Side-chain changes in a nanobody against a DUF1653 protein

The target was the DUF1653 domain-containing protein from Clostridium pasteurianum.

Target sequence: MYRYYRHFKGNWYVVRSIGRDTDTIKSKVAYQTLYSNTEKNIKEGDEFYRDYDEFIVETDKEKYPNAEQKYRFMNVEELKKQLGEERVKEMVNNELFGGR

Starting nanobody, numbered sequentially along the chain: QVQLVESGGGSVQAGGSLRLSCAASGTGIRILAAGWFRQAPGKEREGVAALFPELSMTYYADSVKGRFTVSLDNAKNTVYLQMNSLKPEDTALYYCAALIEIRGSPGGTKHYVYWGQGTQVTVSA

Predicted complex (target, then binder):
Amino acid sequence: MYRYYRHFKGNWYVVRSIGRDTDTIKSKVAYQTLYSNTEKNIKEGDEFYRDYDEFIVETDKEKYPNAEQKYRFMNVEELKKQLGEERVKEMVNNELFGGR
Amino acid sequence: QVQLVESGGGSVQAGGSLRLSCAASGTGIRILAAGWFRQAPGKEREGVAALFPELSMTYYADSVKGRFTVSLDNAKNTVYLQMNSLKPEDTALYYCAALIEIRGSPGGTKHYVYWGQGTQVTVSA
């Protein structure tokens, strides 16, 4: 549900937590990759942190006109509402497990 | 260390049934999602069925709908593929894949995708 997020480029993540920076008090999202990318030195399971405000921004459709999803990161329920259940099933099956 | 081990493959006549199992081994693990894939000689690997319990979603390839059923036994950390009304076209090497949650490490809860080694299914006319 809200734990699994798709980046608009087709990479999947699990959100582990949302916490606050002790210095700035701003919310941070901790999330893990469910993919590897050797070119970017990313290994499956790598943990990243991003400001919550940056995590919830819309996809720049002028820069990425072929992006299917409205927001840069969307959970499965949001994706189903925008793109329909059958499209999302295809995405999950092809992208989450298909990277073998 | 987590391993997925498939079993239940074999030879069967057309119209028959088989049940594949995919057992996840390891301490502090939970299967969050799982899928079955197959690859026949000379063909690309294809998704057959998948189960995403927290998302309330199941997926079946059109070629297997109504004949195959994917399920999960959380107590045994085992994923099943019940295959009924088998056809020669179902002959392939079948693999399971699973998204595994691992708890209890000093670094916190981790999530990884694991694959099994495959189990052969052969359906004769």
């Amino acid at each position: 549900m809200y734990r699994y997020y798709r980046h608009f480029k087709g990479n999947w993540y699990v959100v582990r937590s949302i916490g606050r920076d002790t210095d700035t008090i701003k919310s941070k999202v901790a999330y893990q990759t469910l993919y590897s990318n050797t070119e970017k030195n990313i290994k499956e399971g790598d943990e990243f942190y991003r400001d919550y405000d940056e995590f919830i921004v819309e996809t720049d459709k002028e820069k990425y006109p072929n992006a299917e999803q409205k927001y840069r990161f969307m959970n499965v329920e949001e994706l189903k509402k925008q793109l329909g259940e059958e499209r999302v099933k295809e995405m999950v099956n092809n992208e989450l497990f298909g990277g073998r | 260390q987590v391993q997925l081990v498939e079993s239940g493959g074999g030879s069967v006549q057309a119209g028959g049934s088989l049940r594949l199992s995919c057992a996840a081994s390891g301490t502090g693990i939970r299967i969050l999602a799982a899928g079955w894939f197959r690859q026949a000689p000379g063909k690309e690997r294809e998704g057959v069925a998948a189960l995403f319990p927290e998302l309330s979603m199941t997926y079946y390839a059109d070629s297997v709908k109504g004949r195959f059923t994917v399920s999960l036994d959380n107590a045994k950390n085992t994923v099943y593929l019940q295959m009924n009304s088998l056809k020669p076209e179902d002959t392939a090497l079948y693999y399971c894949a699973a998204l595994i949650e691992i708890r209890g490490s000093p670094g916190g809860t981790k999530h990884y995708v694991y694959w099994g080694q495959g189990t052969q299914v052969t359906v004769s006319a």

All structures and binding outcomes here were computed by a prediction model, not measured.

Round 1 tried L55K in the binder's CDR2, where leucine lay against target M1 and V76 and made a backbone hydrogen bond to K80. Predicted affinity was essentially unchanged, so the starting design remained the incumbent. The lysine instead touched target Y2 and formed a salt bridge with E77, perhaps an even trade for the contacts it gave up.

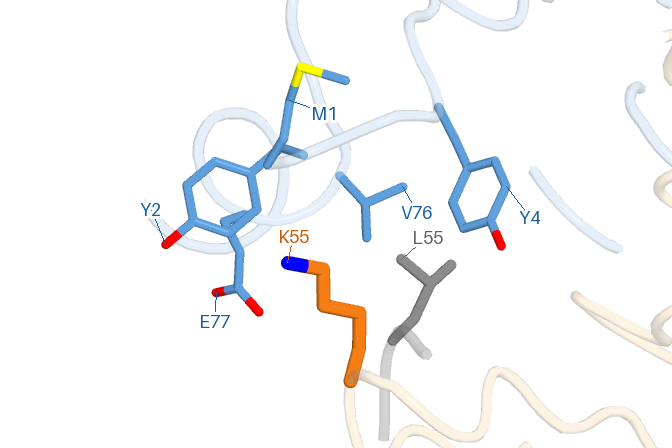
L55K near target M1, Y2, V76 and E77, with the old side chain gray, the new one orange and target residues blue. These views use one predicted model apiece and draw its polar contacts as dashes; a bond that most other predictions lack is treated as absent in the text.

Round 2 made E101R in CDR3, replacing a glutamate that formed a salt bridge with target R3. It outperformed the incumbent in silico and was carried forward. The arginine found no stable partner, but binder R30 no longer sat near the like-charged target R3, and binder F52 moved from target V92 and F97 to Y4. The benefit may have been indirect, and that salt bridge was evidently dispensable.

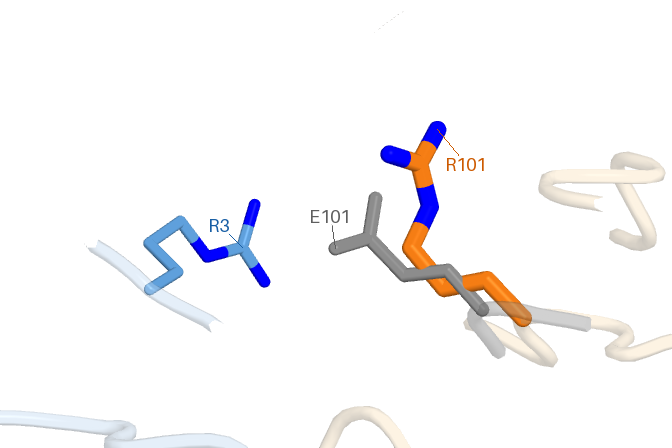
E101R beside target R3.

Round 3 combined F52L+K110R. In CDR2, F52 rested on target Y4 and L96, while K110 in CDR3 sat near the positive target R16. The pair ranked level with the incumbent and was not kept. L52 touched target V92 instead. R110 gained a salt bridge to target E47 and a hydrogen bond to the G45 backbone, yet stayed close to R16. Gains and losses may have cancelled.

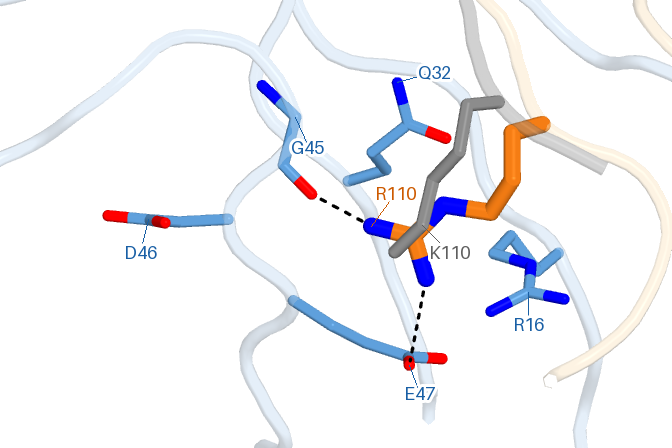
K110R among target R16, G45 and E47.

Round 4 tested L55K with R101 now present, the leucine still contacting target M1, V76 and K80. This variant underperformed badly in silico. The model could not place the binder with confidence, leaving no contacts to explain why a previously neutral change had become so costly.

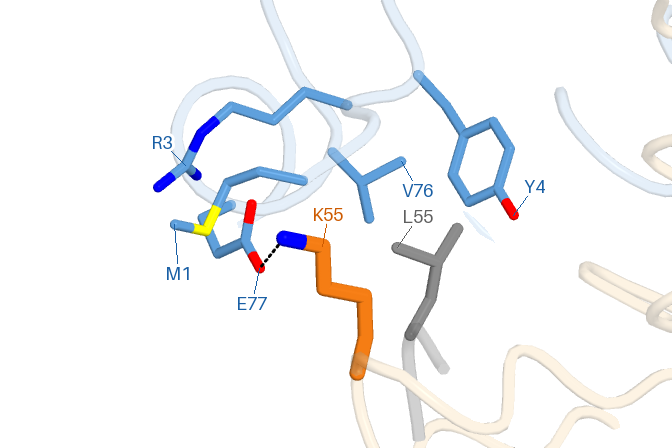
L55K with target M1, Y4, V76 and E77.

Round 5 introduced G35D in CDR1, at a glycine that only grazed target F97. The change was expected to reduce affinity sharply, and no reliable binding mode emerged. A plausible reason is that it forced a charged side chain into a tight space beside an aromatic ring, where shedding water is expensive.

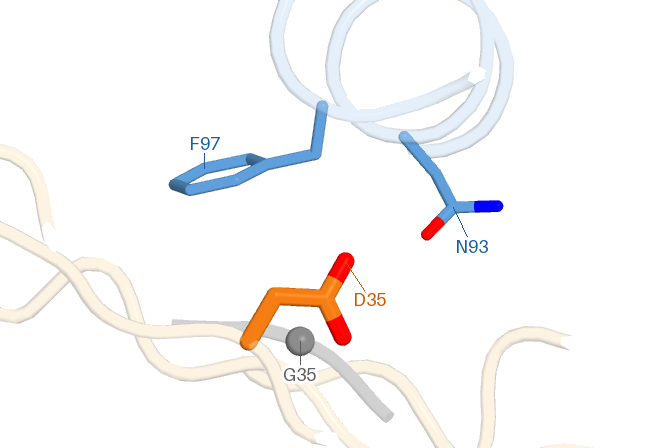
G35D near target N93 and F97.

Round 6 was E54Y in CDR2, where the glutamate touched target M1 and hydrogen-bonded to Y4. The result underperformed the incumbent in silico. Tyrosine merely brushed M1, and the neighbouring binder L55 shifted from M1 to Y4. The larger ring apparently did not make up for the lost hydrogen bond.

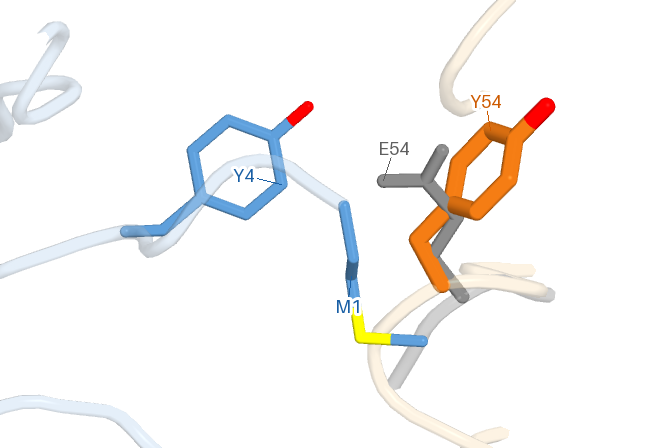
E54Y with target M1 and Y4.

Round 7 tried T58D, at a CDR2 threonine whose backbone hydrogen-bonded to target K89. This was expected to enhance affinity and became the incumbent. Aspartate kept that bond and added a salt bridge to the same lysine. The charge pairing may have helped, as may new contacts from binder A33, L55 and K110 to target F97, Y4 and G45, respectively.

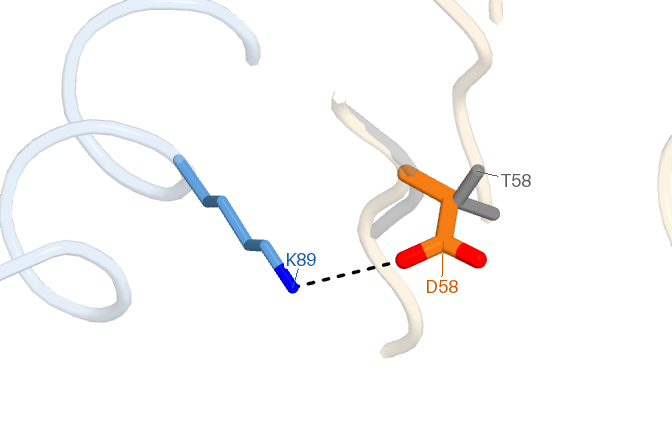
T58D next to target K89.

Round 8 paired L32W+D58Y. L32 in CDR1 had only slight contact with target Y4, and D58 held K89 through both backbone and side chain. Together they underperformed by a wide margin in silico. Tryptophan reached target Y2 and Y4, while tyrosine kept the backbone bond but lost the salt bridge. Binder A33 left target F97 and F52 left Y4, so the added bulk may have shifted the fit, though neither change could be blamed alone.

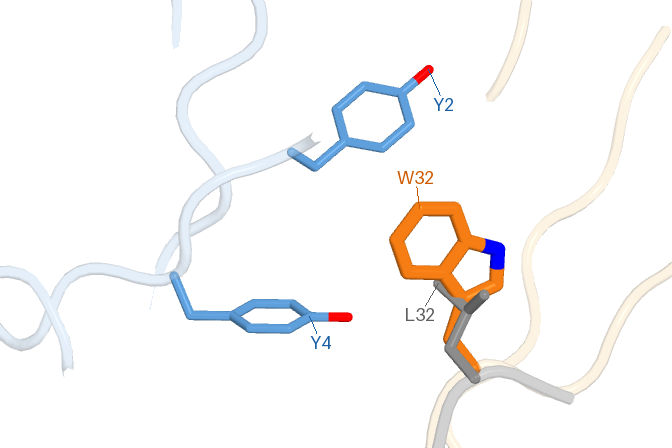
L32W with target Y2 and Y4.

Round 9 made E54A+H111A. E54 hydrogen-bonded to target Y4, and H111 in CDR3 sat on target V14 with a backbone hydrogen bond to Q32. Predicted affinity fell steeply, and the model gave no trustworthy complex. Trimming both side chains probably removed support from both loops at once.

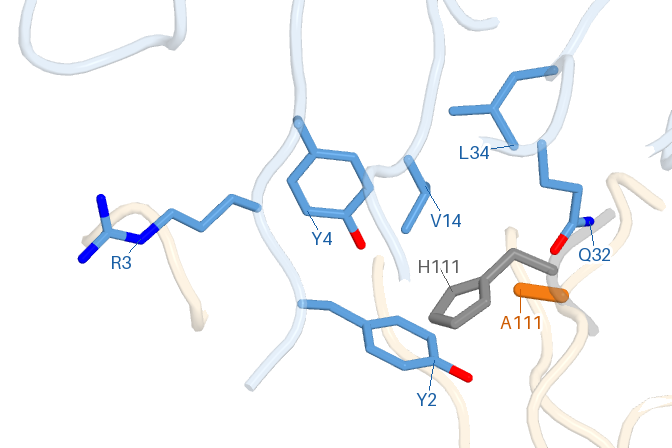
H111A among target Y4, V14, Q32 and L34.

Round 10 tested T109S in CDR3, where the threonine's backbone hydrogen-bonded to target R16. It made no appreciable difference in silico, and the incumbent stayed. Serine preserved the bond, which suggests that the main chain mattered more here than the threonine's methyl group.

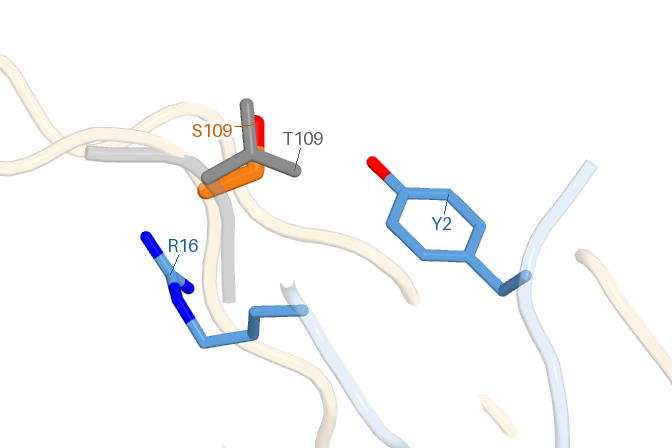
T109S with target Y2 and R16.

Round 11 combined F52Y+Y112E. F52 leaned on target Y4, and Y112 in CDR3 covered target E44 and G45. The pair was expected to reduce affinity greatly. Y52 lay against target V92, L96 and F97 instead, whereas E112 scarcely reached E44 and G45. Replacing a broad ring with a negative charge beside a target glutamate was a plausible culprit, but it was not tested separately.

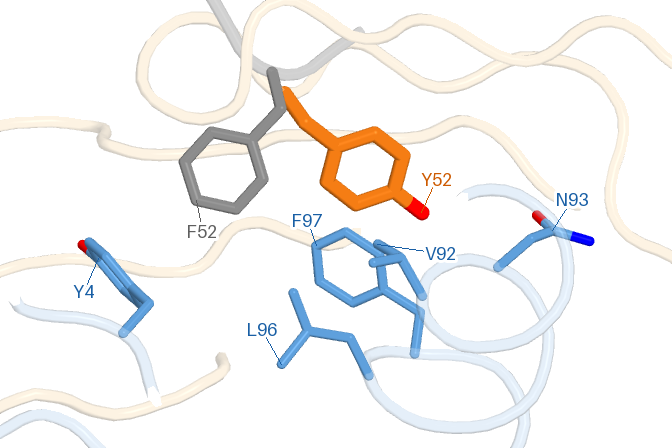
F52Y among target Y4, V92, L96 and F97.

Round 12 applied L55K to the incumbent carrying R101 and D58, in which leucine touched target Y4 and V76 and hydrogen-bonded through its backbone to K80. In silico it underperformed. Lysine kept those contacts, added a salt bridge to target E77 and hydrogen-bonded to the Y2 backbone. Elsewhere, binder M57 lost target V88 and K110 lost its bond to G45. The richer local contacts did not explain the decline.

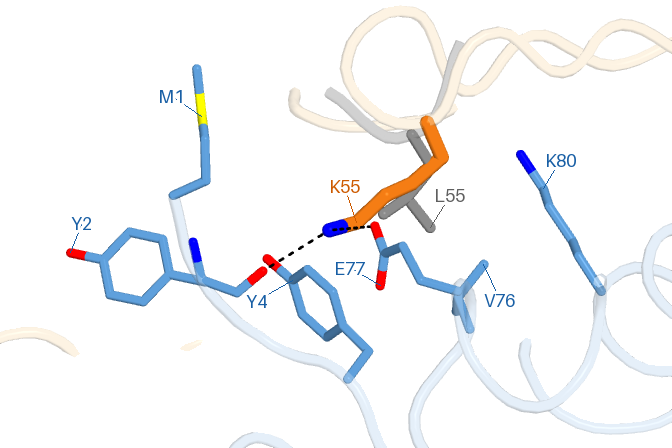
L55K with target Y2, Y4, V76, E77 and K80.

Round 13 made Y112N+V113I in CDR3. Y112 lay over target E44 and G45, while V113 touched F97 and made a backbone hydrogen bond to E44. Affinity was expected to drop. Isoleucine kept the valine's contacts and also packed against target E44 and L96, but asparagine touched only E44, and binder K110 lost its bond to G45. Losing the ring's coverage may have outweighed the extra packing.

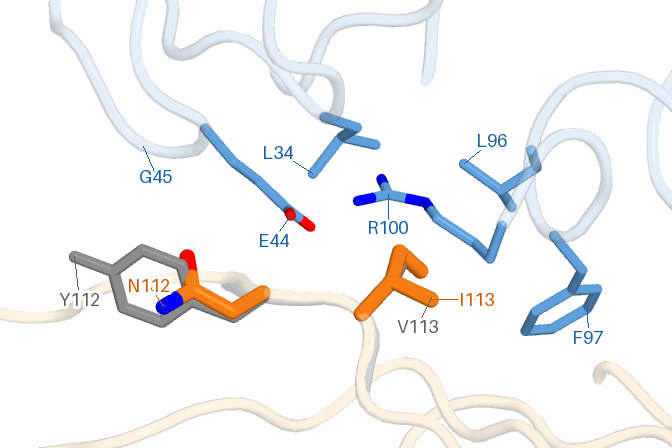
Y112N+V113I near target E44, G45, L96 and F97.

Round 14 tried A33P+Y112P, with A33 in CDR1 resting on target F97 and Y112 on E44 and G45. This pair underperformed the incumbent in silico. P33 spread across target Y4, L96 and F97, but P112 hardly met E44. Hydrogen bonds from binder L55, T109 and K110 to target K80, R16 and G45 disappeared, although T109 found Q32. The rigid prolines may have distorted the loops.

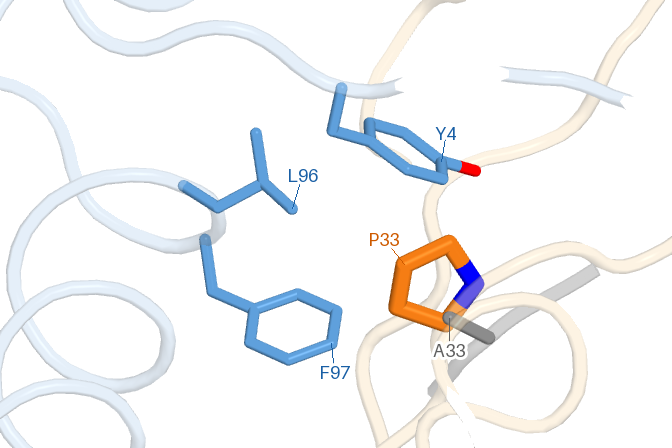
A33P with target Y4, L96 and F97.

Round 15 paired G35D+L55F. The glycine just skimmed target F97, and the leucine contacted Y4, V76 and K80. A large loss of affinity was predicted. Phenylalanine reproduced the leucine's contacts, while aspartate pressed against target F97, and binder W115 lost its hydrogen bond to that residue's backbone. Since G35D had also fared badly alone, the charge against the ring was the likelier cause.

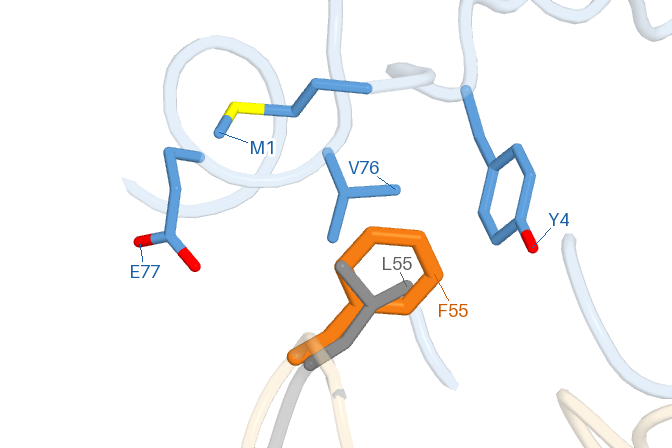
L55F near target M1, Y4, V76 and E77.

Round 16 tested H111S, at the histidine that sat on target V14 and bonded through its backbone to Q32. The change was expected to reduce affinity. Serine lost both interactions and only brushed target L34. Together with round 9, this suggested that a small side chain could not hold this part of CDR3 against the target's strands.

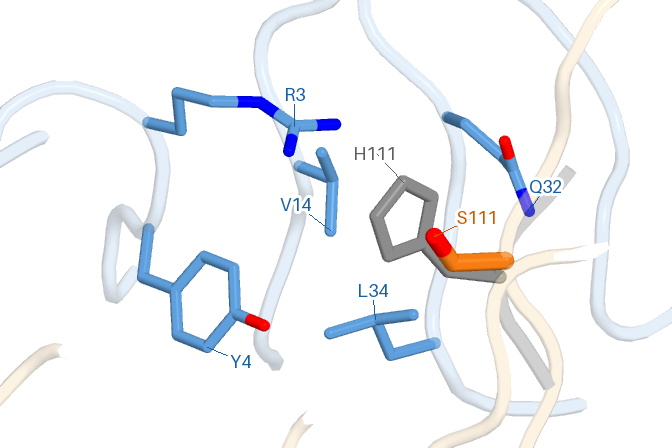
H111S among target V14, Q32 and L34.

Round 17 combined A33G+L55K. The alanine touched target F97, and the leucine contacted Y4, V76 and K80. The pair outperformed the incumbent in silico, and both changes were kept. Lysine retained those contacts and added the salt bridge to target E77. Glycine drew back from F97, while binder A50 and F52 now packed against it. L55K alone had underperformed on this same incumbent, so removing the methyl group seems to have mattered, perhaps by letting CDR2 settle closer. A33G was not tested by itself.

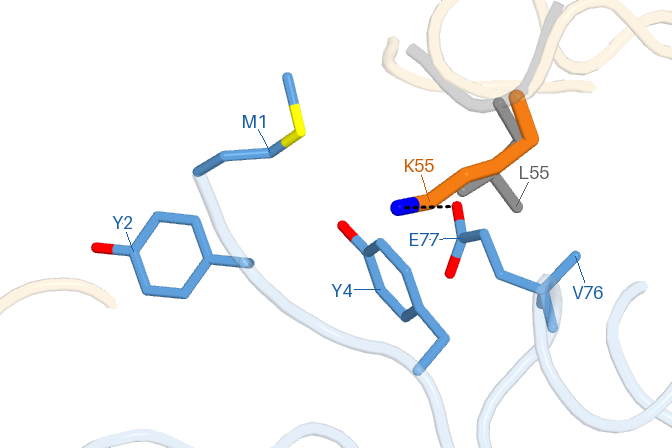
L55K with target Y4, V76 and E77.

Round 18 made L51G+D58L in CDR2. L51 had only glancing contact with target F97, and D58 held K89 by a backbone hydrogen bond and a salt bridge. The combination was expected to enhance affinity and was adopted. G51 lightly touched target V92 and F97, and L58 gave up both bonds to K89. Binder F52 gained target M1 and V92 while leaving F97, and K55 moved from Y4 toward M1. The loop may have repacked favorably, but the credit could not be divided between the changes.

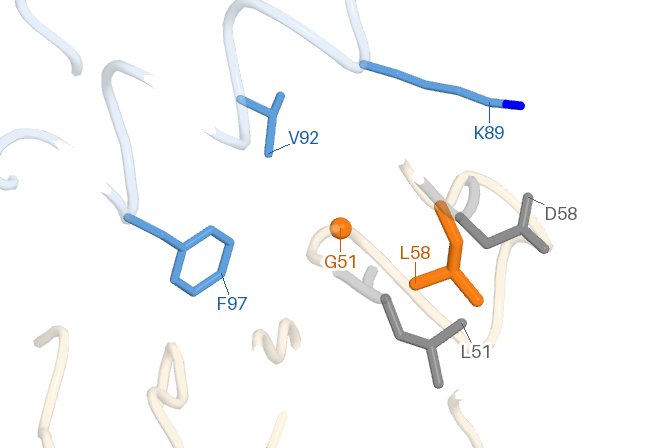
L51G+D58L near target K89, V92 and F97.

That design was the overall best. It carried A33G+L51G+L55K+T58L+E101R, had a confidently modelled interface, and far outperformed the starting nanobody in silico.

Final sequence: QVQLVESGGGSVQAGGSLRLSCAASGTGIRILGAGWFRQAPGKEREGVAAGFPEKSMLYYADSVKGRFTVSLDNAKNTVYLQMNSLKPEDTALYYCAALIRIRGSPGGTKHYVYWGQGTQVTVSA

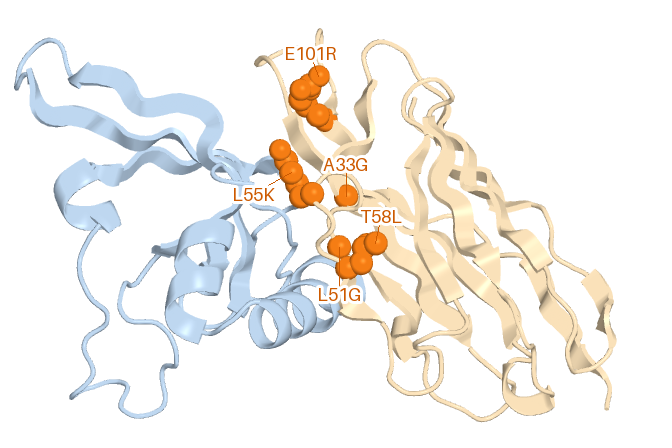
The whole final complex, with the target pale blue, the binder pale orange and side chains that differ from the start as orange spheres.

Overall, the predictions favored nonpolar cover for the target's helices. Binder F37, A50, L99 and V113 surrounded target F97, F52 bridged M1, Y4 and V92, and M57 and Y59 lay along the surface from V76 to N93. In CDR3, they favored backbone hydrogen bonds from G107 and T109 to target R16, H111 to Q32, and V113 to E44. Histidine at 111 and tyrosine at 112 were worth keeping, while 109 accepted serine.

Glycines at binder 33 and 51 suited the best design, though each arrived with another change. Lysine at 55 depended on its surroundings, and the salt bridges to target R3, E77 and K89 were all absent from the final interface. The predictions argued against aspartate at binder 35, tyrosine at 54 and small residues at 111, and, less conclusively, against losing the ring at 112 or adding aromatic bulk at 32 and 58 together.